The binder covers a patch of β-sheet on a cold shock protein from Eubacteriales, where exposed aromatic rings lie among charged side chains and flanking loops. It is a 92-residue minibinder that meets this surface with its first and third helices. Every structure and binding outcome here is computed, and none comes from an experiment.

Target: MSSYTGTVKWFNQEKGYGFISANDGQDVFVHHSQVKEKGTDKDLHEGENVSFSIGEGEKGPMAINVQKI

Starting binder: MSEEELEELDERLLRLLRSRMIRAMGELMSEFQRLAKRLRRAGASSRETKRALRKMARRDIRELRRVARRQGVSSKFYVEMWRDVAESVINQ

Each mutant is built from and compared with the working design, the best one so far.

## Mutant 1: p.Ser30Lys

The binder's Ser30, on helix 1, hydrogen-bonds to target Lys9. With lysine in its place, predicted affinity is lower. The new side chain finds no lasting partner, and binder Ile22 loses touch with target Asp27 and Phe29. Trading a hydrogen bond for neighboring positive charges probably explains the drop.

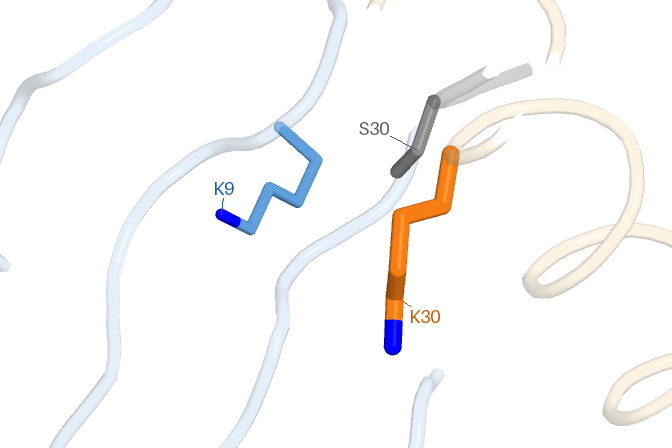
p.Ser30Lys beside target Lys9, with the old side chain gray, the new one orange and the target blue. In every panel, a dashed line is a polar contact in that particular model; the text counts only contacts that most of the models share.

## Mutant 2: p.Arg23His/p.Tyr78Gln

Binder Arg23 grazes target Asp27, while Tyr78 on helix 3 lies against target Lys59 and hydrogen-bonds to its backbone. The mutant is a poorer predicted binder and cannot be placed reliably. Losing the tyrosine's hold is a plausible cause, though neither substitution is tested alone.

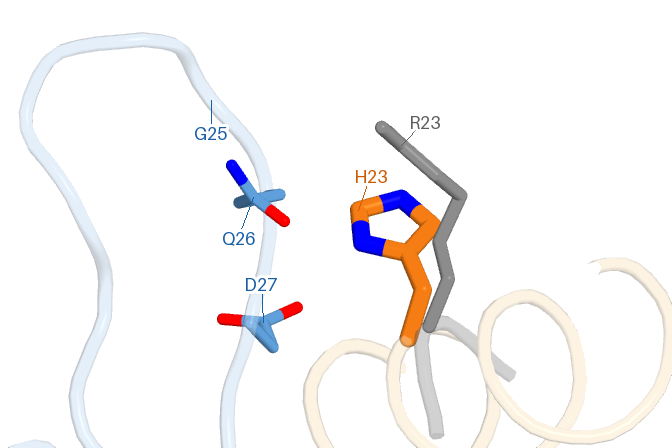
p.Arg23His with target Gly25, Gln26 and Asp27.

## Mutant 3: p.Ser88Met

On helix 3, Ser88 just brushes target Trp10. Methionine here is predicted to be harmful. The binder's placement becomes uncertain, perhaps because a long side chain crowds the tryptophan.

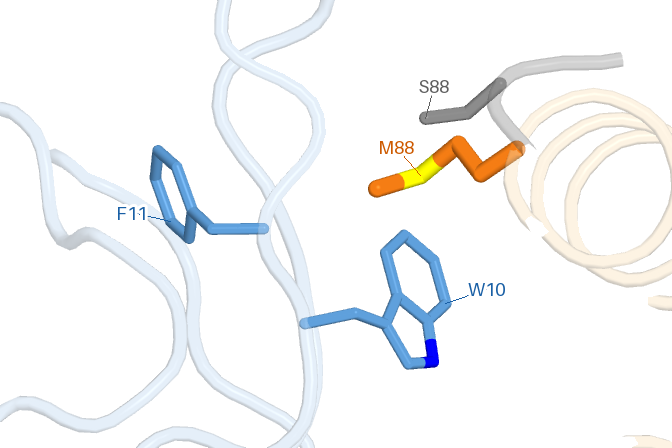
p.Ser88Met near target Trp10 and Phe11.

## Mutant 4: p.Ile22Lys

Ile22, on helix 1, rests against target Phe19, Asp27 and Phe29. The lysine version is expected to be a much weaker binder, and no dependable arrangement emerges. Burying a charge against the phenylalanines likely costs more than the nearby aspartate can repay.

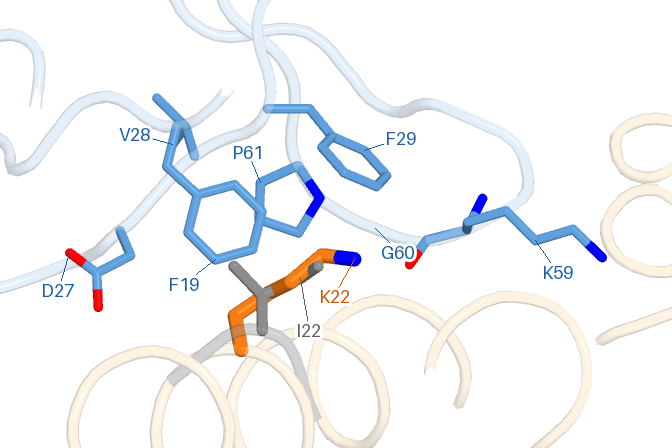
p.Ile22Lys, laid onto the working design's pose, among target Phe19, Asp27 and Phe29.

## Mutant 5: p.Tyr78Trp/p.Asp84Asn

Binder Tyr78 holds target Lys59. Further along helix 3, Asp84 touches the target's Trp10, forms a salt bridge with its Lys15 and hydrogen-bonds to its Tyr17. Predicted affinity is far lower with both replaced, and the new contacts are uncertain. Asparagine lacks the charge for a salt bridge and tryptophan lacks tyrosine's hydroxyl, so either could contribute.

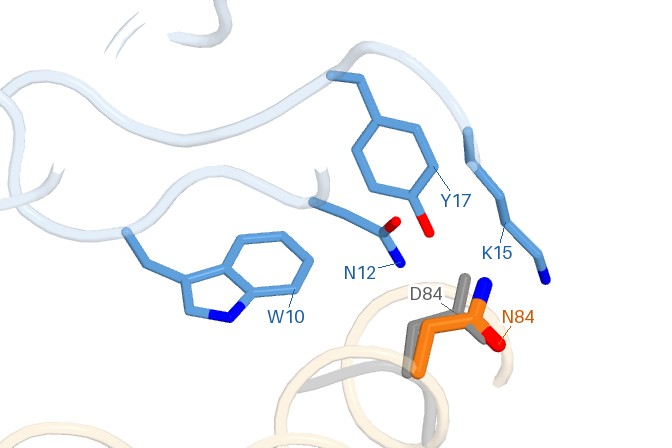
p.Asp84Asn, laid onto the working design's pose, with target Trp10, Lys15 and Tyr17.

## Mutant 6: p.Phe77Met/p.Asp84Tyr

Phe77, on helix 3, sits against target Phe29 and Lys59, and it changes here along with the binder's salt-bridging Asp84. The result is far inferior by the score, with no trustworthy model of the complex. A bulky, neutral tyrosine may fit the aspartate's polar niche badly, but the methionine's share is unknown.

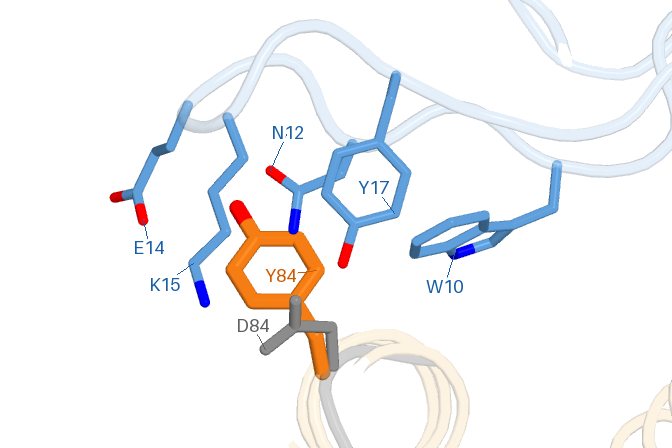
p.Asp84Tyr, superimposed on the working design's pose, near target Trp10, Lys15 and Tyr17.

## Mutant 7: p.Arg15Lys/p.Met81Tyr

Arg15 on helix 1 leans on target Glu56, and Met81 on helix 3 nestles among target Trp10, Tyr17, Gly18, Phe19 and Phe29. Predicted affinity is about the same, so the working design stays.

Binder Lys15 gains a salt bridge to the glutamate, and binder Tyr81 keeps the aromatic neighbors while hydrogen-bonding to the backbone of target Gly18. Binder Ser19, however, lets go of target Pro61. Gains and losses may simply cancel.

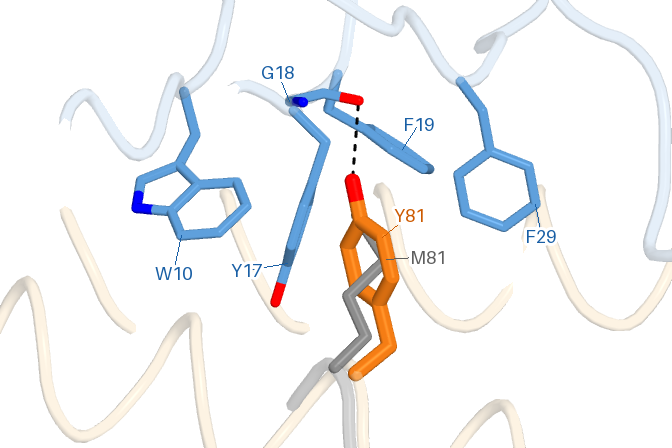
p.Met81Tyr among target Trp10, Tyr17, Gly18, Phe19 and Phe29.

## Mutant 8: p.Gly26Tyr

The backbone of Gly26, on helix 1, hydrogen-bonds to target Lys9. Tyrosine makes this a much poorer predicted binder, with no clear docking position. Having no side chain, glycine probably lets the helix approach the sheet more closely than a large ring allows.

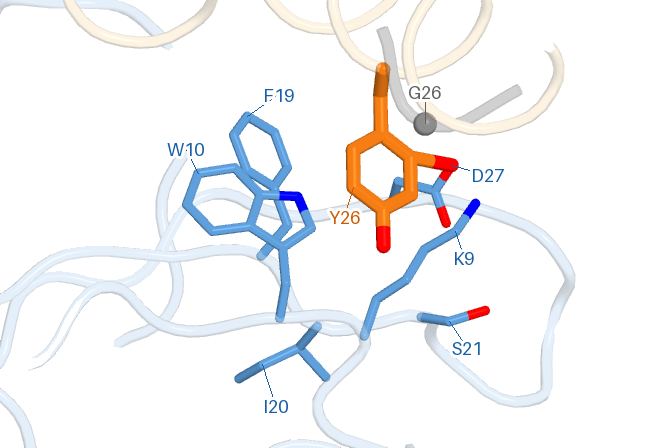
p.Gly26Tyr with target Lys9, Trp10, Phe19 and Asp27.

## Mutant 9: p.Asp84Gly

This time binder Asp84, the partner of target Trp10, Lys15 and Tyr17, changes alone. The mutant is expected to be a weaker binder, and its pose is doubtful. That suggests the aspartate's contacts matter, although glycine may also loosen the helix.

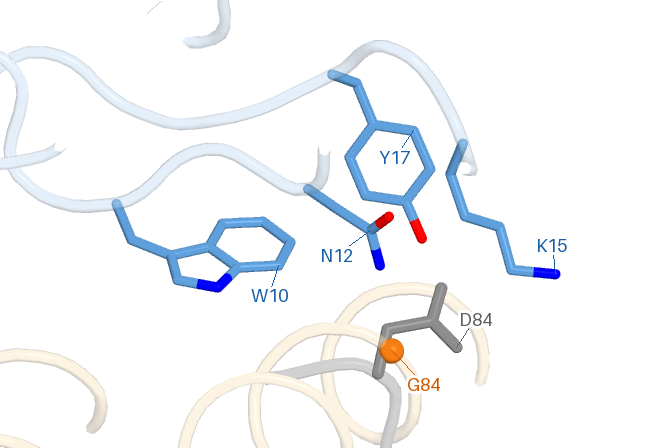
p.Asp84Gly beside target Trp10, Lys15 and Tyr17.

## Mutant 10: p.Met29Ile

Met29, on helix 1, reaches target Lys9, Trp10 and Phe19. Predicted affinity is higher with isoleucine, and this mutant becomes the working design.

Binder Ile29 keeps the lysine and phenylalanine contacts but leaves the tryptophan, as does binder Met81. The contacts alone do not explain the gain. A stiffer hydrophobic side chain may give up less freedom on binding.

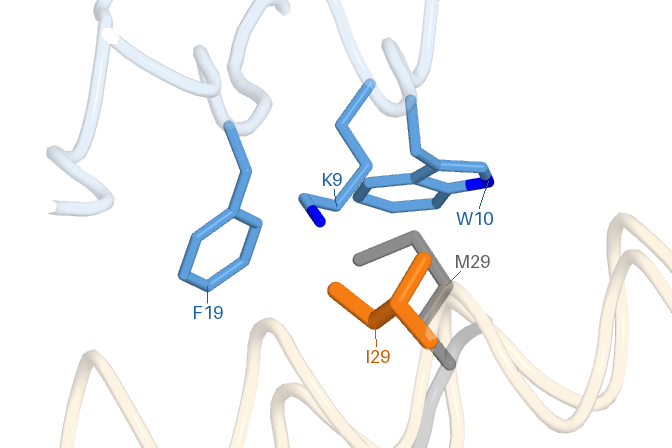
p.Met29Ile with target Lys9, Trp10 and Phe19.

## Mutant 11: p.Val85Tyr/p.Ser88Tyr

Val85 and Ser88 on helix 3 both touch target Trp10, and the serine now hydrogen-bonds to it. The pair of tyrosines is predicted to be very harmful. Binder Tyr85 has no consistent partner, Tyr88 only skims the tryptophan, and binder Tyr78 stops packing against target Lys59. The added bulk likely disturbs the seating of the helix.

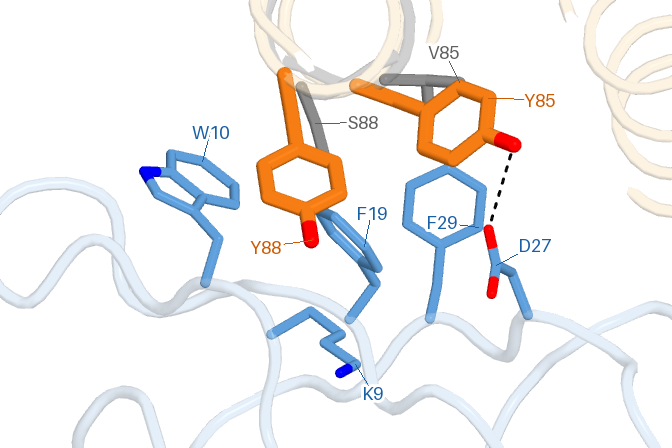
p.Val85Tyr/p.Ser88Tyr, with the old binder laid onto the new pose, near target Lys9, Trp10 and Phe19.

## Mutant 12: p.Ser19Ala/p.Ile22Val

On helix 1, Ser19 meets target Pro61, while Ile22 now contacts target Phe19, Asp27, Gly60 and Pro61. Trimming both gives a better predicted binder, and both substitutions are carried forward.

The smaller residues keep those contacts, and binder Val22 and Tyr78 each pick up target Phe29. Compact nonpolar side chains may let the binder settle closer, though the credit cannot be divided.

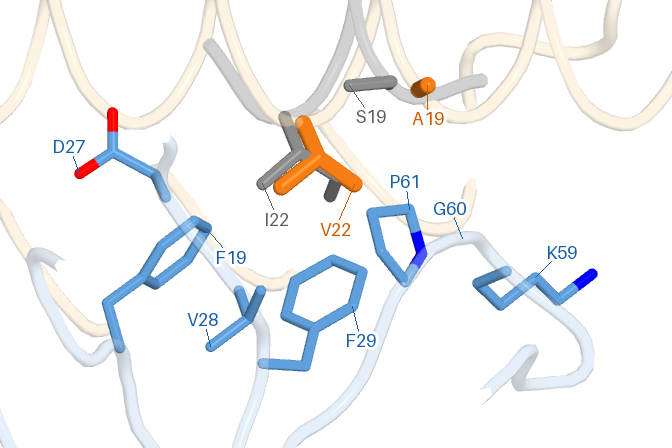
p.Ser19Ala/p.Ile22Val with target Phe19, Asp27, Phe29 and Pro61.

## Mutant 13: p.Arg18Lys/p.Val22Met

Arg18, on helix 1, runs along target Glu58, Lys59 and Gly60, hydrogen-bonding to the glutamate's backbone. Binder Val22 sits against target Phe19, Phe29 and their neighbors. The mutant is inferior by the score.

Lysine preserves the arginine's contacts, but methionine loses target Asp27, and binder Tyr78 parts from target Phe29. This points tentatively to methionine being too long for the site.

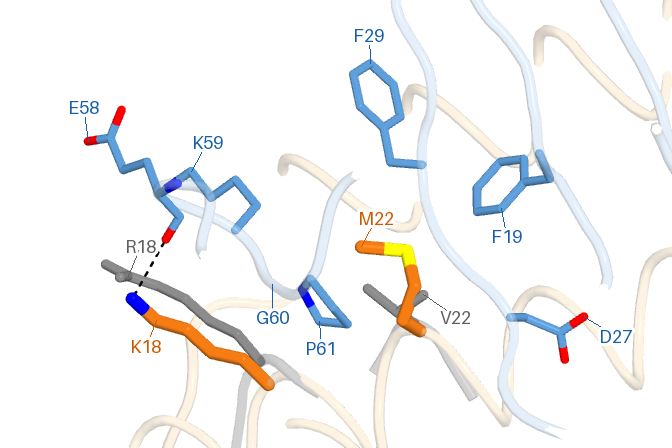
p.Arg18Lys/p.Val22Met with target Phe19, Asp27, Phe29 and Glu58 through Pro61.

## Mutant 14: p.Arg15Ala

Binder Arg15 rests on target Glu56. Shortening it to alanine is predicted to be harmless, but the substitution is not kept. Alanine hardly reaches the glutamate, so this contact seems to contribute little.

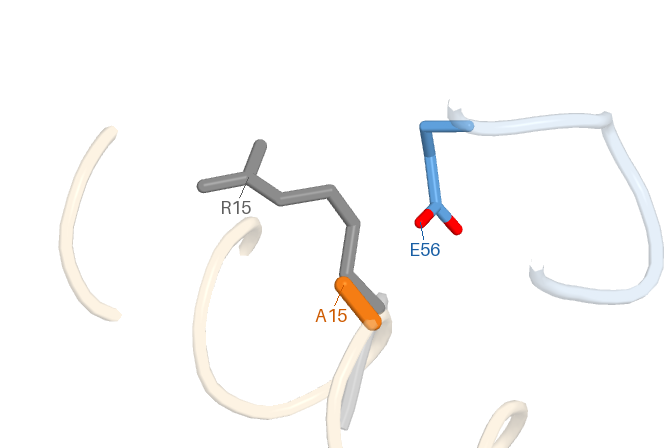
p.Arg15Ala beside target Glu56.

## Mutant 15: p.Arg18Lys/p.Ala19Arg

Binder Arg18 follows the target from Glu58 to Gly60, and binder Ala19 touches target Pro61. Predicted affinity is essentially unchanged, and the working design stands. The lysine keeps the backbone hydrogen bond but loses target Gly60, while the new arginine adds a salt bridge to target Glu56. Water may compete for that pairing and limit its value.

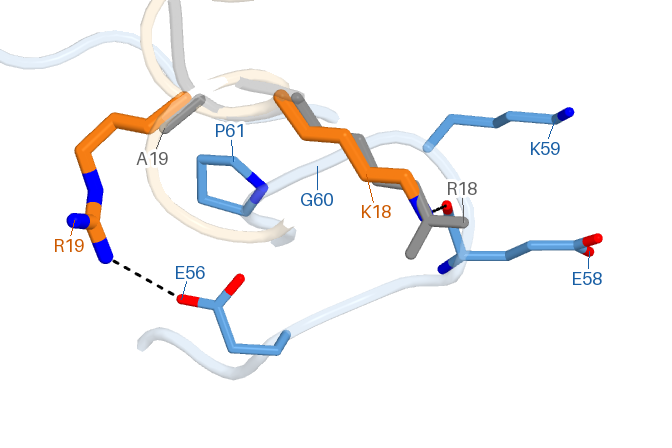
p.Arg18Lys/p.Ala19Arg with target Glu56 and Glu58 through Pro61.

## Mutant 16: p.Val73Leu/p.Phe77Glu

Val73 lies in a binder loop without a regular target contact, while binder Phe77 presses on target Phe29 and Lys59. This mutant is expected to be a stronger binder and becomes the working design.

The leucine also stays off the target. Binder Glu77 gives up the phenylalanine but remains against target Lys59, whose positive charge may suit it, although no salt bridge appears there. On helix 1, Arg23 gains a salt bridge to target Asp27 and a hydrogen bond to the backbone of target Gly25, and binder Lys37 pairs with target Glu46. A small shift may be trading helix 3 packing for these polar contacts, but neither substitution is isolated.

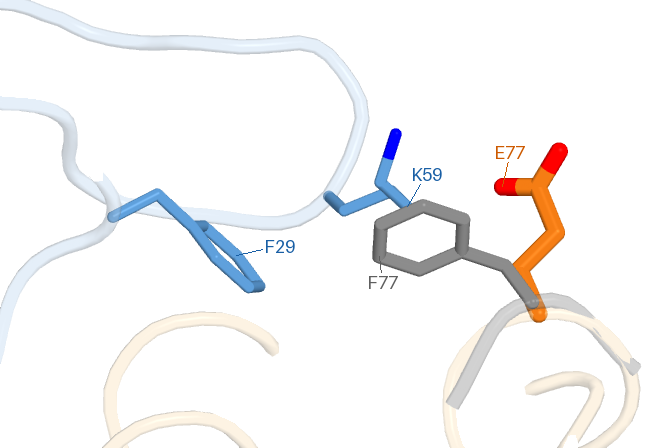
p.Phe77Glu with target Phe29 and Lys59.

## Mutant 17: p.Met81Val

Binder Met81 now contacts target Tyr17, Phe29 and Lys59. Valine is about equal by the score, so methionine stays. The valine keeps those neighbors and adds target Phe19, while binder Arg23 loses its salt bridge. This site appears to accept side chains of quite different sizes.

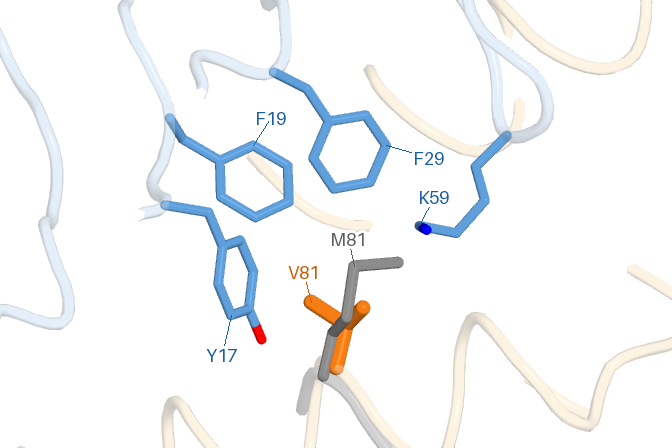
p.Met81Val among target Tyr17, Phe19, Phe29 and Lys59.

## What this target wants

The best design overall carries p.Ser19Ala/p.Ile22Val/p.Met29Ile/p.Val73Leu/p.Phe77Glu. It is a far better predicted binder than the start, and its interface is modelled with confidence.

Final binder: MSEEELEELDERLLRLLRARMVRAMGELISEFQRLAKRLRRAGASSRETKRALRKMARRDIRELRRVARRQGLSSKEYVEMWRDVAESVINQ

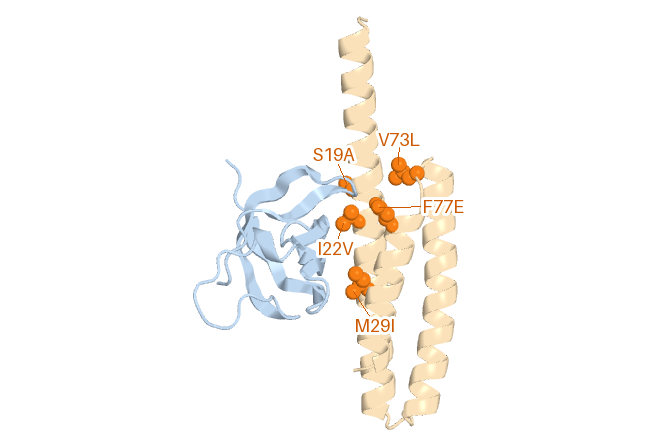
The final complex, with the target pale blue, the binder pale orange and side chains that differ from the start as orange spheres.

On helix 1, the predictions favor compact nonpolar side chains: valine at 22 over target Phe19 and Phe29, isoleucine at 29 against target Lys9 and Phe19, and alanine at 19, whose gain is seen only together with the valine. They also favor keeping binder Gly26 and Ser30, both hydrogen-bonded to target Lys9.

On helix 3, they favor aspartate at 84 for target Lys15 and Tyr17, and small residues at 85 and 88 beside target Trp10. Tyrosine at 78 and glutamate at 77 appear to suit target Lys59, though that evidence comes from paired substitutions. Binder positions 15 and 81 are more forgiving, and 18 and 19 may be too.

The changes to avoid, by these predictions, are bulk at binder positions 26 and 88, a long or positively charged side chain at 22, lysine at 30 and loss of the acid at 84.